The starting design was a nanobody that sat with all three of its binding loops, CDR1 to CDR3, against a HIT domain-containing protein from an unclassified Aureimonas.

Target sequence: MQAASDHELDARLRADTFPVLDLPLSQLLLMNDRRWPWAILVPRRPGITELFDLDEADRHQLDAEACRVAQALKTLAGAEKMNIATLGNVVRQFHLHVVARSSGDANWPAPVWGFGSRQAYSPFEAEATVARLQESLS

Starting nanobody: QVQLVESGGGLVRPGGSLRLSCAASGSISSLMIMGWYRQAPGKQRELVARITGTGSTEYADSVKGRFTISRDNAKNAVYLQMNSLKPEDTAVYYCNAYNLLSGRQDYWGQGTQVTVSS

A model of the two together, with the target as the first chain:
């Protein structure tokens, strides 16, 4: 297992998200787009750009964390579906998206990527949302 | 579905006080932000105050120090205590409940008139 001290969050991810908490493996982030309940998991391992760069134990841990976050977010949002995916075409650091979806949400039924213009949280809204996620996952 | 019903509006002299109440049907999710907006004739609706399920508050600058929002989750209610009322506070006041995580749960009441006049 690689030491977490070499991990650094990609500048674009840092700029576009709010920190929520650290899980045993992953840093949990909230995407700054209030159109969808959208969390991001970033394994705290240096040099990881693909899912297969993680060793088997870390992949199992990531899967458990993704399921835990997805279940929590689905409940909190009252969502119909969870979309879990990784892309990486722009931000090369490996990160896993966990997005709650419901009929009639923005761009339904298509994926959230590339659609429209971001609707940022206000500082009040971001604080409230982060606190809720922290409370649910603590 | 959440239905919101405001009460407590009325006519009051400058410097007076009113307490608005908003009763919600069903359980109000602790994730919902509840609040009060107001709309004067010919103006856009504006935020007055809002409150999270855990009690964090936000106020418009024009009402800070005069208005207090509070929430009773057990009674599914939100309140606006309005003190030191001014003629410019005259408006229809709307209760709102908004679920930050859903985005689709944006509920409005029918409004209650507040008139501040001599």
């Amino acid at each position: 297992m690689q030491a977490a001290s070499d991990h650094e969050l990609d500048a674009r991810l840092r700029a576009d998200t709010f920190p929520v908490l650290d899980l045993p493996l992953s840093q949990l982030l909230l995407m700054n787009d209030r159109r969808w309940p959208w969390a991001i998991l970033v394994p705290r391992r240096p040099g990881i750009t693909e899912l297969f760069d993680l060793d088997e134990a870390d992949r199992h841990q990531l899967d458990a964390e993704a399921c835990r976050v997805a279940q929590a977010l689905k409940t909190l949002a009252g969502a119909e579906k969870m979309n879990i995916a990784t892309l990486g075409n722009v931000v090369r650091q490996f990160h896993l998206h966990v997005v709650a979806r419901s009929s009639g949400d923005a761009n339904w039924p298509a994926p959230v990527w590339g659609f429209g213009s971001r609707q940022a949280y206000s500082p009040f809204e971001a604080e409230a949302t982060v606190a809720r996620l922290q409370e649910s996952l603590s | 579905q959440v239905q919101l019903v405001e009460s407590g509006g009325g006519l009051v002299r400058p410097g007076g006080s009113l307490r608005l109440s908003c009763a919600a049907s069903g359980s109000i999710s602790s994730l919902m932000i509840m609040g009060w907006y107001r709309q004067a004739p010919g103006k856009q609706r504006e935020l007055v105050a809002r409150i999270t399920g855990t009690g964090s508050t936000e106020y418009a600058d024009s009402v800070k120090g005069r208005f207090t929002i509070s929430r009773d989750n057990a009674k599914n209610a939100v309140y606006l205590q309005m003190n030191s009322l001014k003629p410019e506070d005259t408006a229809v006041y709307y209760c709102n409940a908004y679920n930050l995580l859903s985005g689709r749960q944006d509920y409005w009441g029918q409004g209650t008139q507040v008139t501040v006049s001599s």

Residues are numbered sequentially along each chain, not by an antibody scheme. The binder's Ile33, Arg50, Thr52 and Glu58 gathered around target Phe124, and Arg50 also formed a salt bridge with target Glu125. Binder Leu31 lay against target Leu76 and Arg132, while Leu100 rested on target Glu125 and Leu101 on target Pro37, Leu76, Ala77 and Thr129. All structures and binding effects described here were computed and would need confirming by experiment.

The first variant changed threonine 54 to arginine and tyrosine 98 to arginine, at positions with no steady target contact. Built from the starting design, it was predicted to be the stronger binder and became the running best. Arg54 packed on target Ala131 and hydrogen-bonded to Gln134, whereas Arg98 found no lasting partner. The pose also shifted, giving binder Thr52 a hydrogen bond to target Glu127. The added contacts plausibly helped, although neither edit was tested alone.

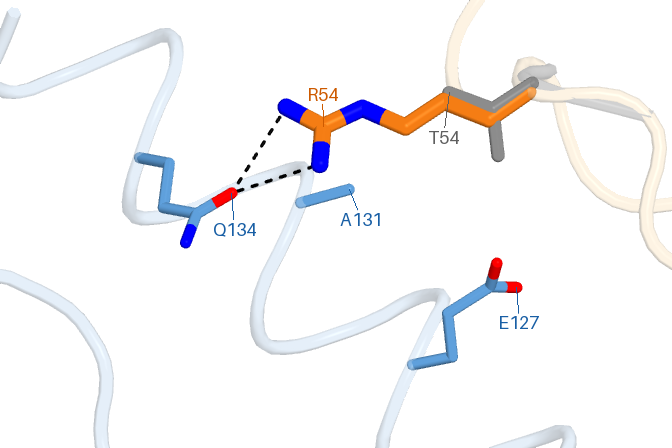
Threonine 54 to arginine near target Glu127, Ala131 and Gln134, with the old binder laid onto the new pose (old side chain gray, new orange, target residues blue). These views use one predicted model apiece and draw its polar contacts as dashes; the description keeps to bonds found in a majority of the models.

Arginine 50 to tyrosine and threonine 52 to tryptophan replaced two residues packed on target Phe124. The computed verdict was a severely impaired binder. No reliable pose emerged, perhaps because two large rings crowded an already occupied surface.

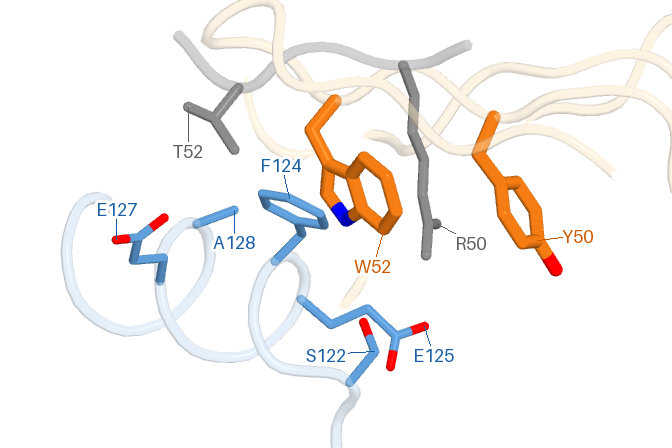
Arginine 50 to tyrosine and threonine 52 to tryptophan near target Phe124, Glu125 and Glu127.

Isoleucine 33 to glutamate, at a residue lying on target Phe124 and Ala128, was evaluated with arginine 50 to leucine, at the partner of Glu125. The result was a far looser predicted binder than the running best. It could not be placed with confidence, and an acid on this nonpolar patch was a plausible cause.

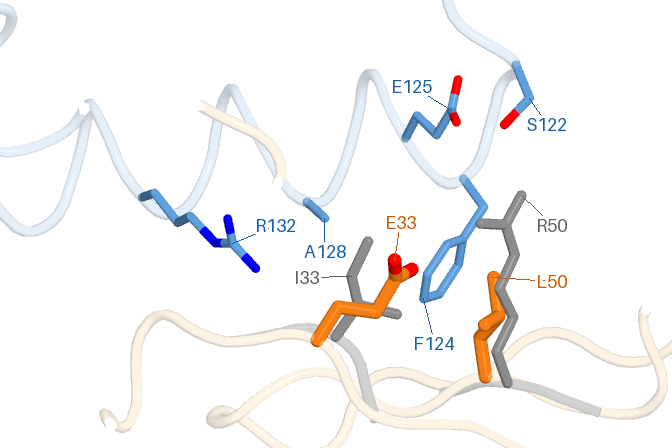
Isoleucine 33 to glutamate and arginine 50 to leucine near target Phe124, Glu125 and Ala128.

Serine 102 to asparagine altered a CDR3 residue that packed on target Ala77 and hydrogen-bonded to its backbone. This variant was expected to bind more avidly and was carried forward. Asn102 kept the packing but showed no hydrogen bond in this model, so the contacts did not explain the gain.

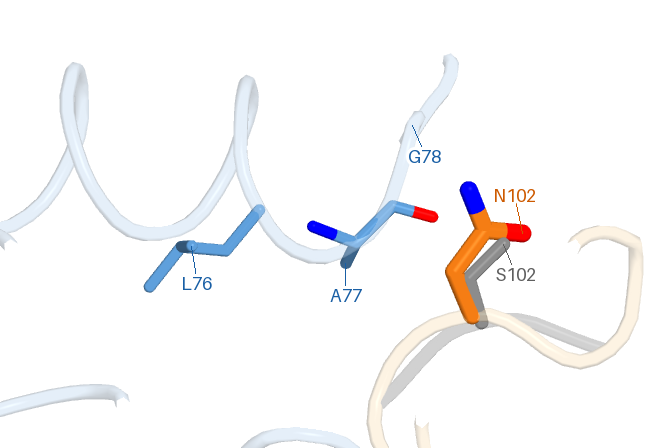
Serine 102 to asparagine beside target Leu76, Ala77 and Gly78.

Leucine 101 to isoleucine and asparagine 102 to histidine changed the residues covering target Pro37, Leu76, Thr129 and Ala77. With these edits, the modelled association deteriorated sharply. Ile101 reached target Arg132 and Leu133 but left Pro37, His102 only grazed Ala77, and binder Asn99 lost its hydrogen bond to the target's Leu76 backbone. The loop's fit apparently mattered more than how many residues it reached.

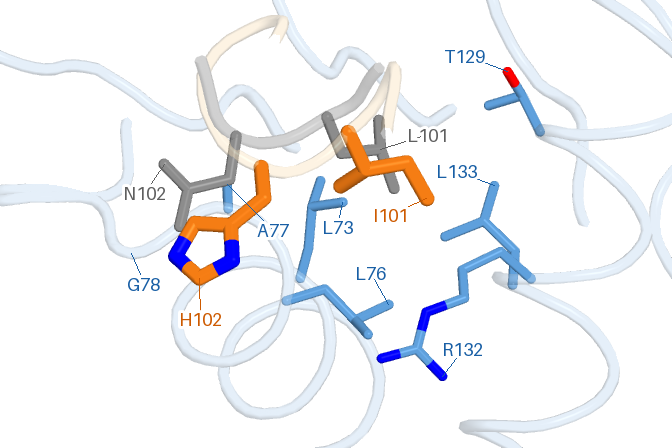
Leucine 101 to isoleucine and asparagine 102 to histidine near target Leu76, Ala77 and Thr129.

Another variant combined threonine 52 to isoleucine, at the residue bonded to target Glu127, with threonine 57 to tyrosine, at the fringe of Phe124. It was predicted to be weaker than the running best. Ile52 still packed on target Phe124 and Ala128 but had no hydroxyl for the bond, and Tyr57 remained peripheral. The added bulk may have been awkward at either position.

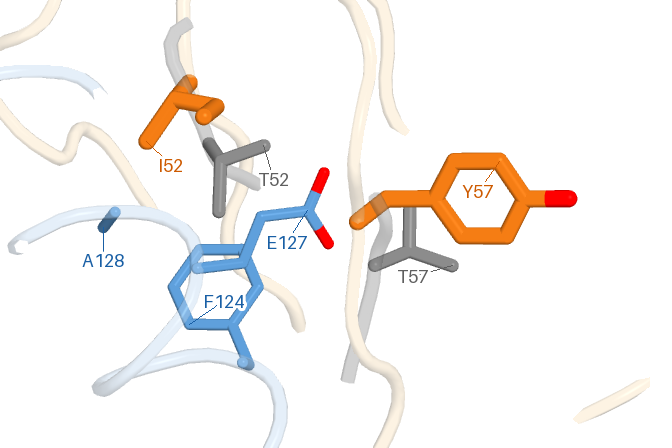
Threonine 52 to isoleucine and threonine 57 to tyrosine near target Phe124, Glu127 and Ala128.

Leucine 31 to aspartate changed a residue lying on target Arg132 and Glu135, and leucine 101 to lysine changed the one on Pro37, Leu76 and Thr129. The prediction was of a greatly impaired binder. No dependable pose was found, possibly because a charge suited the largely nonpolar site around position 101 poorly.

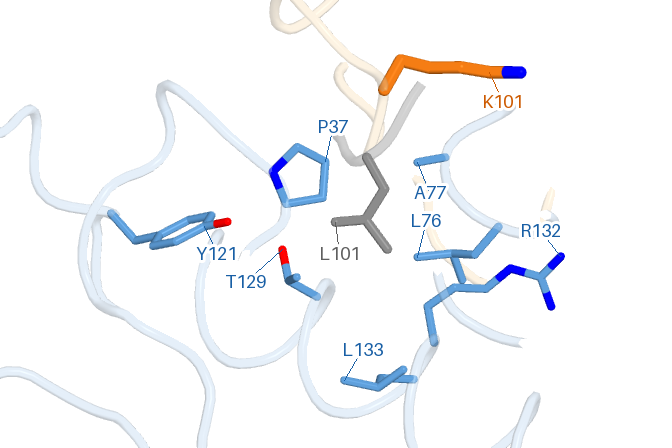
Leucine 101 to lysine near target Pro37, Leu76 and Thr129.

Isoleucine 51 to glutamate and leucine 100 to glycine were evaluated together, the old residues having brushed target Phe124 and packed on Glu125, respectively. Computed binding was much looser. Gly100 made no steady contact, and its neighbours Leu101 and Asn102 came away from target Pro37 and Ala77. Glycine may have slackened the loop, while glutamate at a normally inward-facing position may have disturbed CDR2.

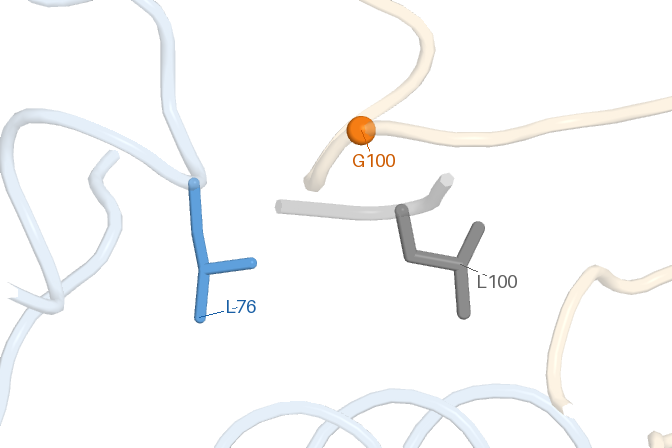
Leucine 100 to glycine, with target Leu76 drawn and the old binder laid onto the new pose.

Threonine 52 to phenylalanine and leucine 101 to methionine altered contacts with target Phe124 and Leu76, among others. The variant was expected to bind far less avidly. Its pose was uncertain, as with tryptophan at 52, which suggested little room for a ring there, although methionine could also have contributed.

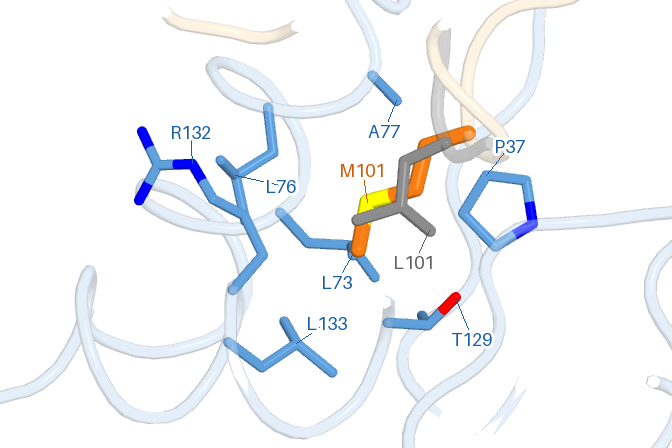
Leucine 101 to methionine near target Pro37, Leu76 and Thr129.

Threonine 52 to serine and arginine 54 to aspartate replaced the hydrogen-bonding partners of target Glu127 and Gln134. The modelled association seemed to hold, and the running best was retained. Both bonds disappeared and Asp54 lay near the like-charged Glu127, yet packing on target Phe124, Ala128 and Ala131 survived. Neither bond appeared essential.

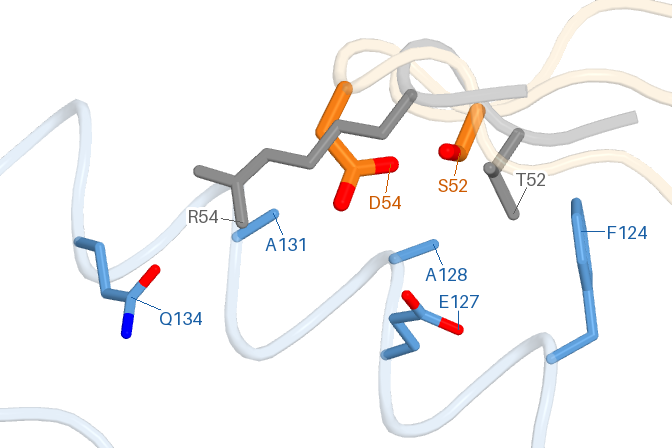
Threonine 52 to serine and arginine 54 to aspartate near target Phe124, Glu127 and Gln134.

Arginine 50 to leucine was then made alone, at the residue bridging to target Glu125 and lying on Phe124. It was predicted to be neither stronger nor weaker, and was not kept. Leu50 preserved the packing, so the salt bridge seemed dispensable. This pointed to Glu33 as the likelier source of the earlier paired loss.

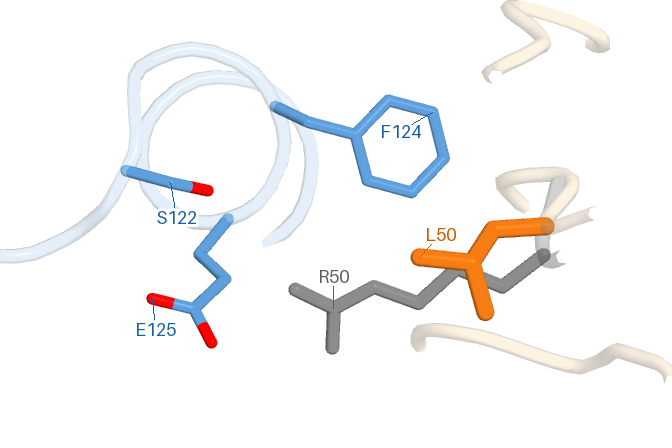
Arginine 50 to leucine near target Ser122, Phe124 and Glu125.

Asparagine 102 to isoleucine changed the residue resting on target Ala77. The computed verdict was a heavily impaired binder. Ile102 packed on target Leu76 instead, and binder Asn99 and Arg104 lost their hydrogen bonds to the backbones of target Leu76 and Gly78. A branched, nonpolar side chain probably unsettled this polar network.

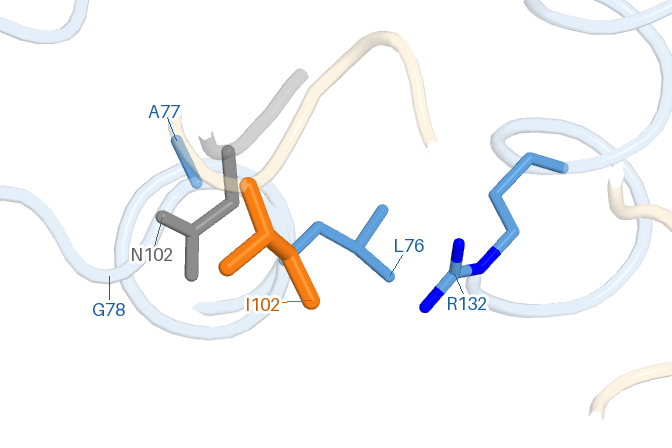
Asparagine 102 to isoleucine near target Leu76, Ala77 and Gly78.

Leucine 31 to arginine, beside target Arg132 and Glu135, was evaluated with glutamate 58 to tyrosine, on Phe124. Predicted binding was far looser than for the running best. With no credible pose to inspect, repulsion from Arg132 and crowding at Phe124 both remained possible explanations.

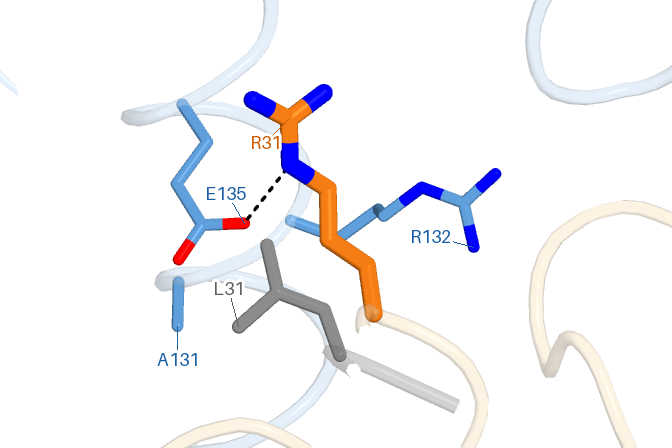
Leucine 31 to arginine near target Ala131, Arg132 and Glu135.

Serine 30 to arginine and glycine 103 to arginine altered two residues without steady target contacts. The variant was expected to bind more avidly and became the running best. Arg30 had no stable partner and Arg103 only brushed target Asp105, leaving the improvement largely unexplained.

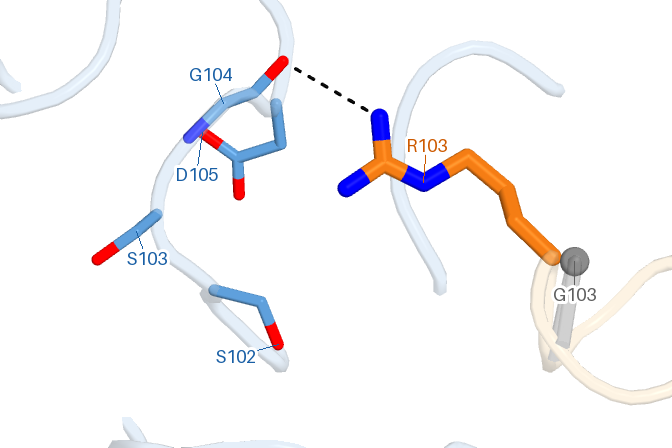
Glycine 103 to arginine near target Gly104 and Asp105.

Glycine 53 to serine changed a residue clear of the target, and leucine 100 to proline changed the one on target Glu125. The modelled association seemed to deteriorate. Pro100 merely skimmed target Thr129, and a new salt bridge from binder Arg54 to target Glu135 did not compensate. As with glycine at 100, lost packing or an altered backbone may have been responsible.

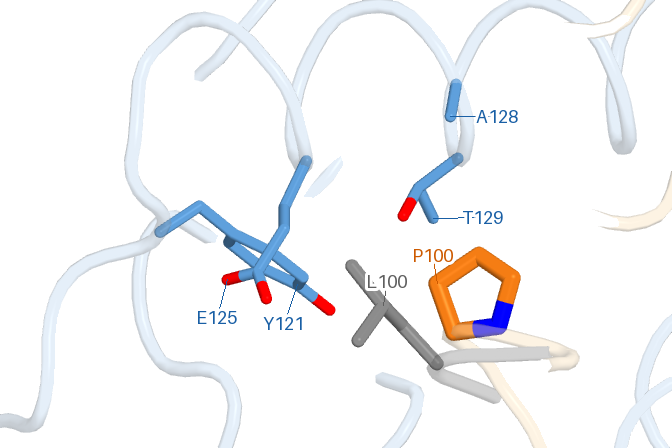
Leucine 100 to proline near target Glu125, Ala128 and Thr129.

A further variant paired leucine 31 to phenylalanine, on target Arg132 and Glu135, with methionine 32 to aspartate, at a residue that scarcely reached Arg132. It was the stronger predicted binder, and both edits were kept. Phe31 made no steady contact, but Asp32 formed a salt bridge with Arg132, which also gained packing from binder Arg30 and a hydrogen bond from Asn99. This cluster probably outweighed the hydrogen bonds lost from binder Thr52 to target Glu127 and from Asn99 to target Leu76.

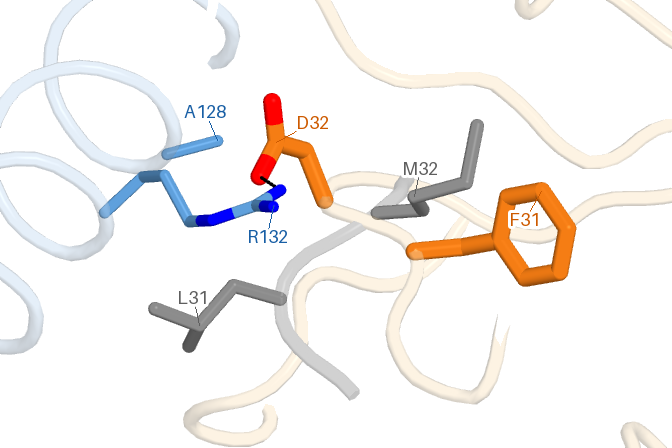
Leucine 31 to phenylalanine and methionine 32 to aspartate near target Ala128 and Arg132, with the old binder laid onto the new pose.

Asparagine 102 to leucine replaced a residue that by now both packed on target Ala77 and hydrogen-bonded to its backbone. The prediction was of a severely impaired binder. Leu102 kept only the packing, and binder Arg104 again lost its bond to target Gly78. Together with the isoleucine result, this suggested that the position needed a compact polar group.

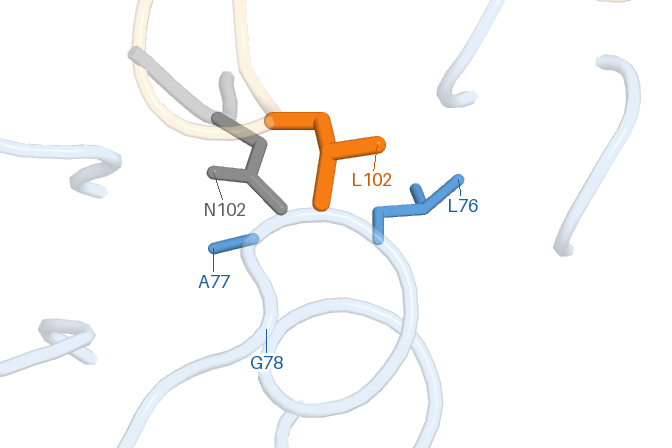
Asparagine 102 to leucine beside target Leu76, Ala77 and Gly78.

Aspartate 32 to glycine, at the partner of target Arg132, was evaluated with threonine 52 to serine, on Phe124 and Ala128. Computed binding was much looser. Both new residues made only glancing contact, and binder Arg30 lost its packing on Arg132 and its salt bridge with target Glu135. Since serine at 52 had been tolerated in another pairing, removal of the aspartate was the likelier cause.

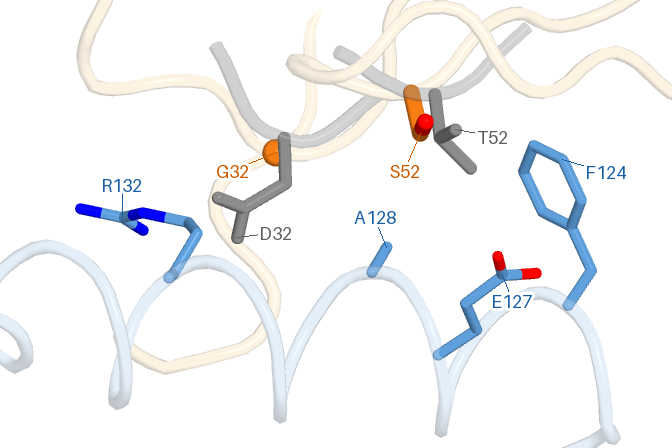
Aspartate 32 to glycine and threonine 52 to serine near target Phe124, Ala128 and Arg132.

The best design overall carried Arg30, Phe31, Asp32, Arg54, Arg98, Asn102 and Arg103. It had a confidently modelled interface and was predicted to bind far better than the starting nanobody, even though Arg30 and Arg103 lay near the like charges of target Arg132 and Arg34, respectively.

Final nanobody: QVQLVESGGGLVRPGGSLRLSCAASGSISRFDIMGWYRQAPGKQRELVARITGRGSTEYADSVKGRFTISRDNAKNAVYLQMNSLKPEDTAVYYCNARNLLNRRQDYWGQGTQVTVSS

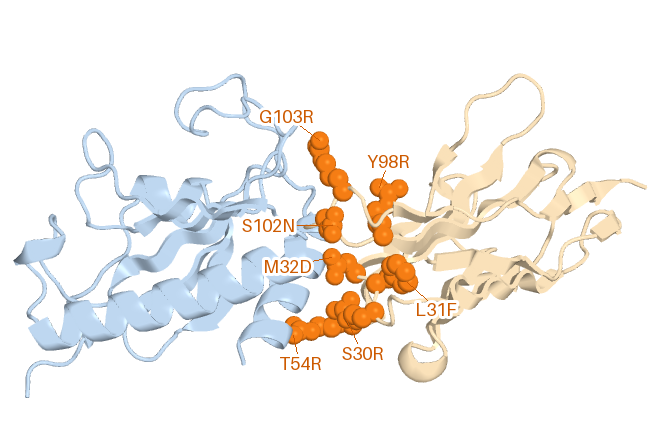
The whole final complex, with the target pale blue, the binder pale orange and side chains that differ from the start as orange spheres.

The predictions favored a binder that covered two largely nonpolar patches and engaged the polar groups around them. At target Phe124 and Ala128, they favored isoleucine at binder position 33 and a small residue such as threonine at 52, with either arginine or leucine at 50. In CDR3, they favored leucine at 100 against target Glu125, leucine at 101 against Pro37, Leu76, Thr129 and Leu133, and asparagine at 102 beside the Ala77 backbone. Target Arg132 was best met by aspartate at 32, with Arg30 reaching to target Glu135. The clearest thing to avoid was a nonpolar side chain at 102. On the less direct evidence of paired edits, the predictions also disfavored charges at 33 or 101, aromatic rings at 52, and glycine or proline at 100.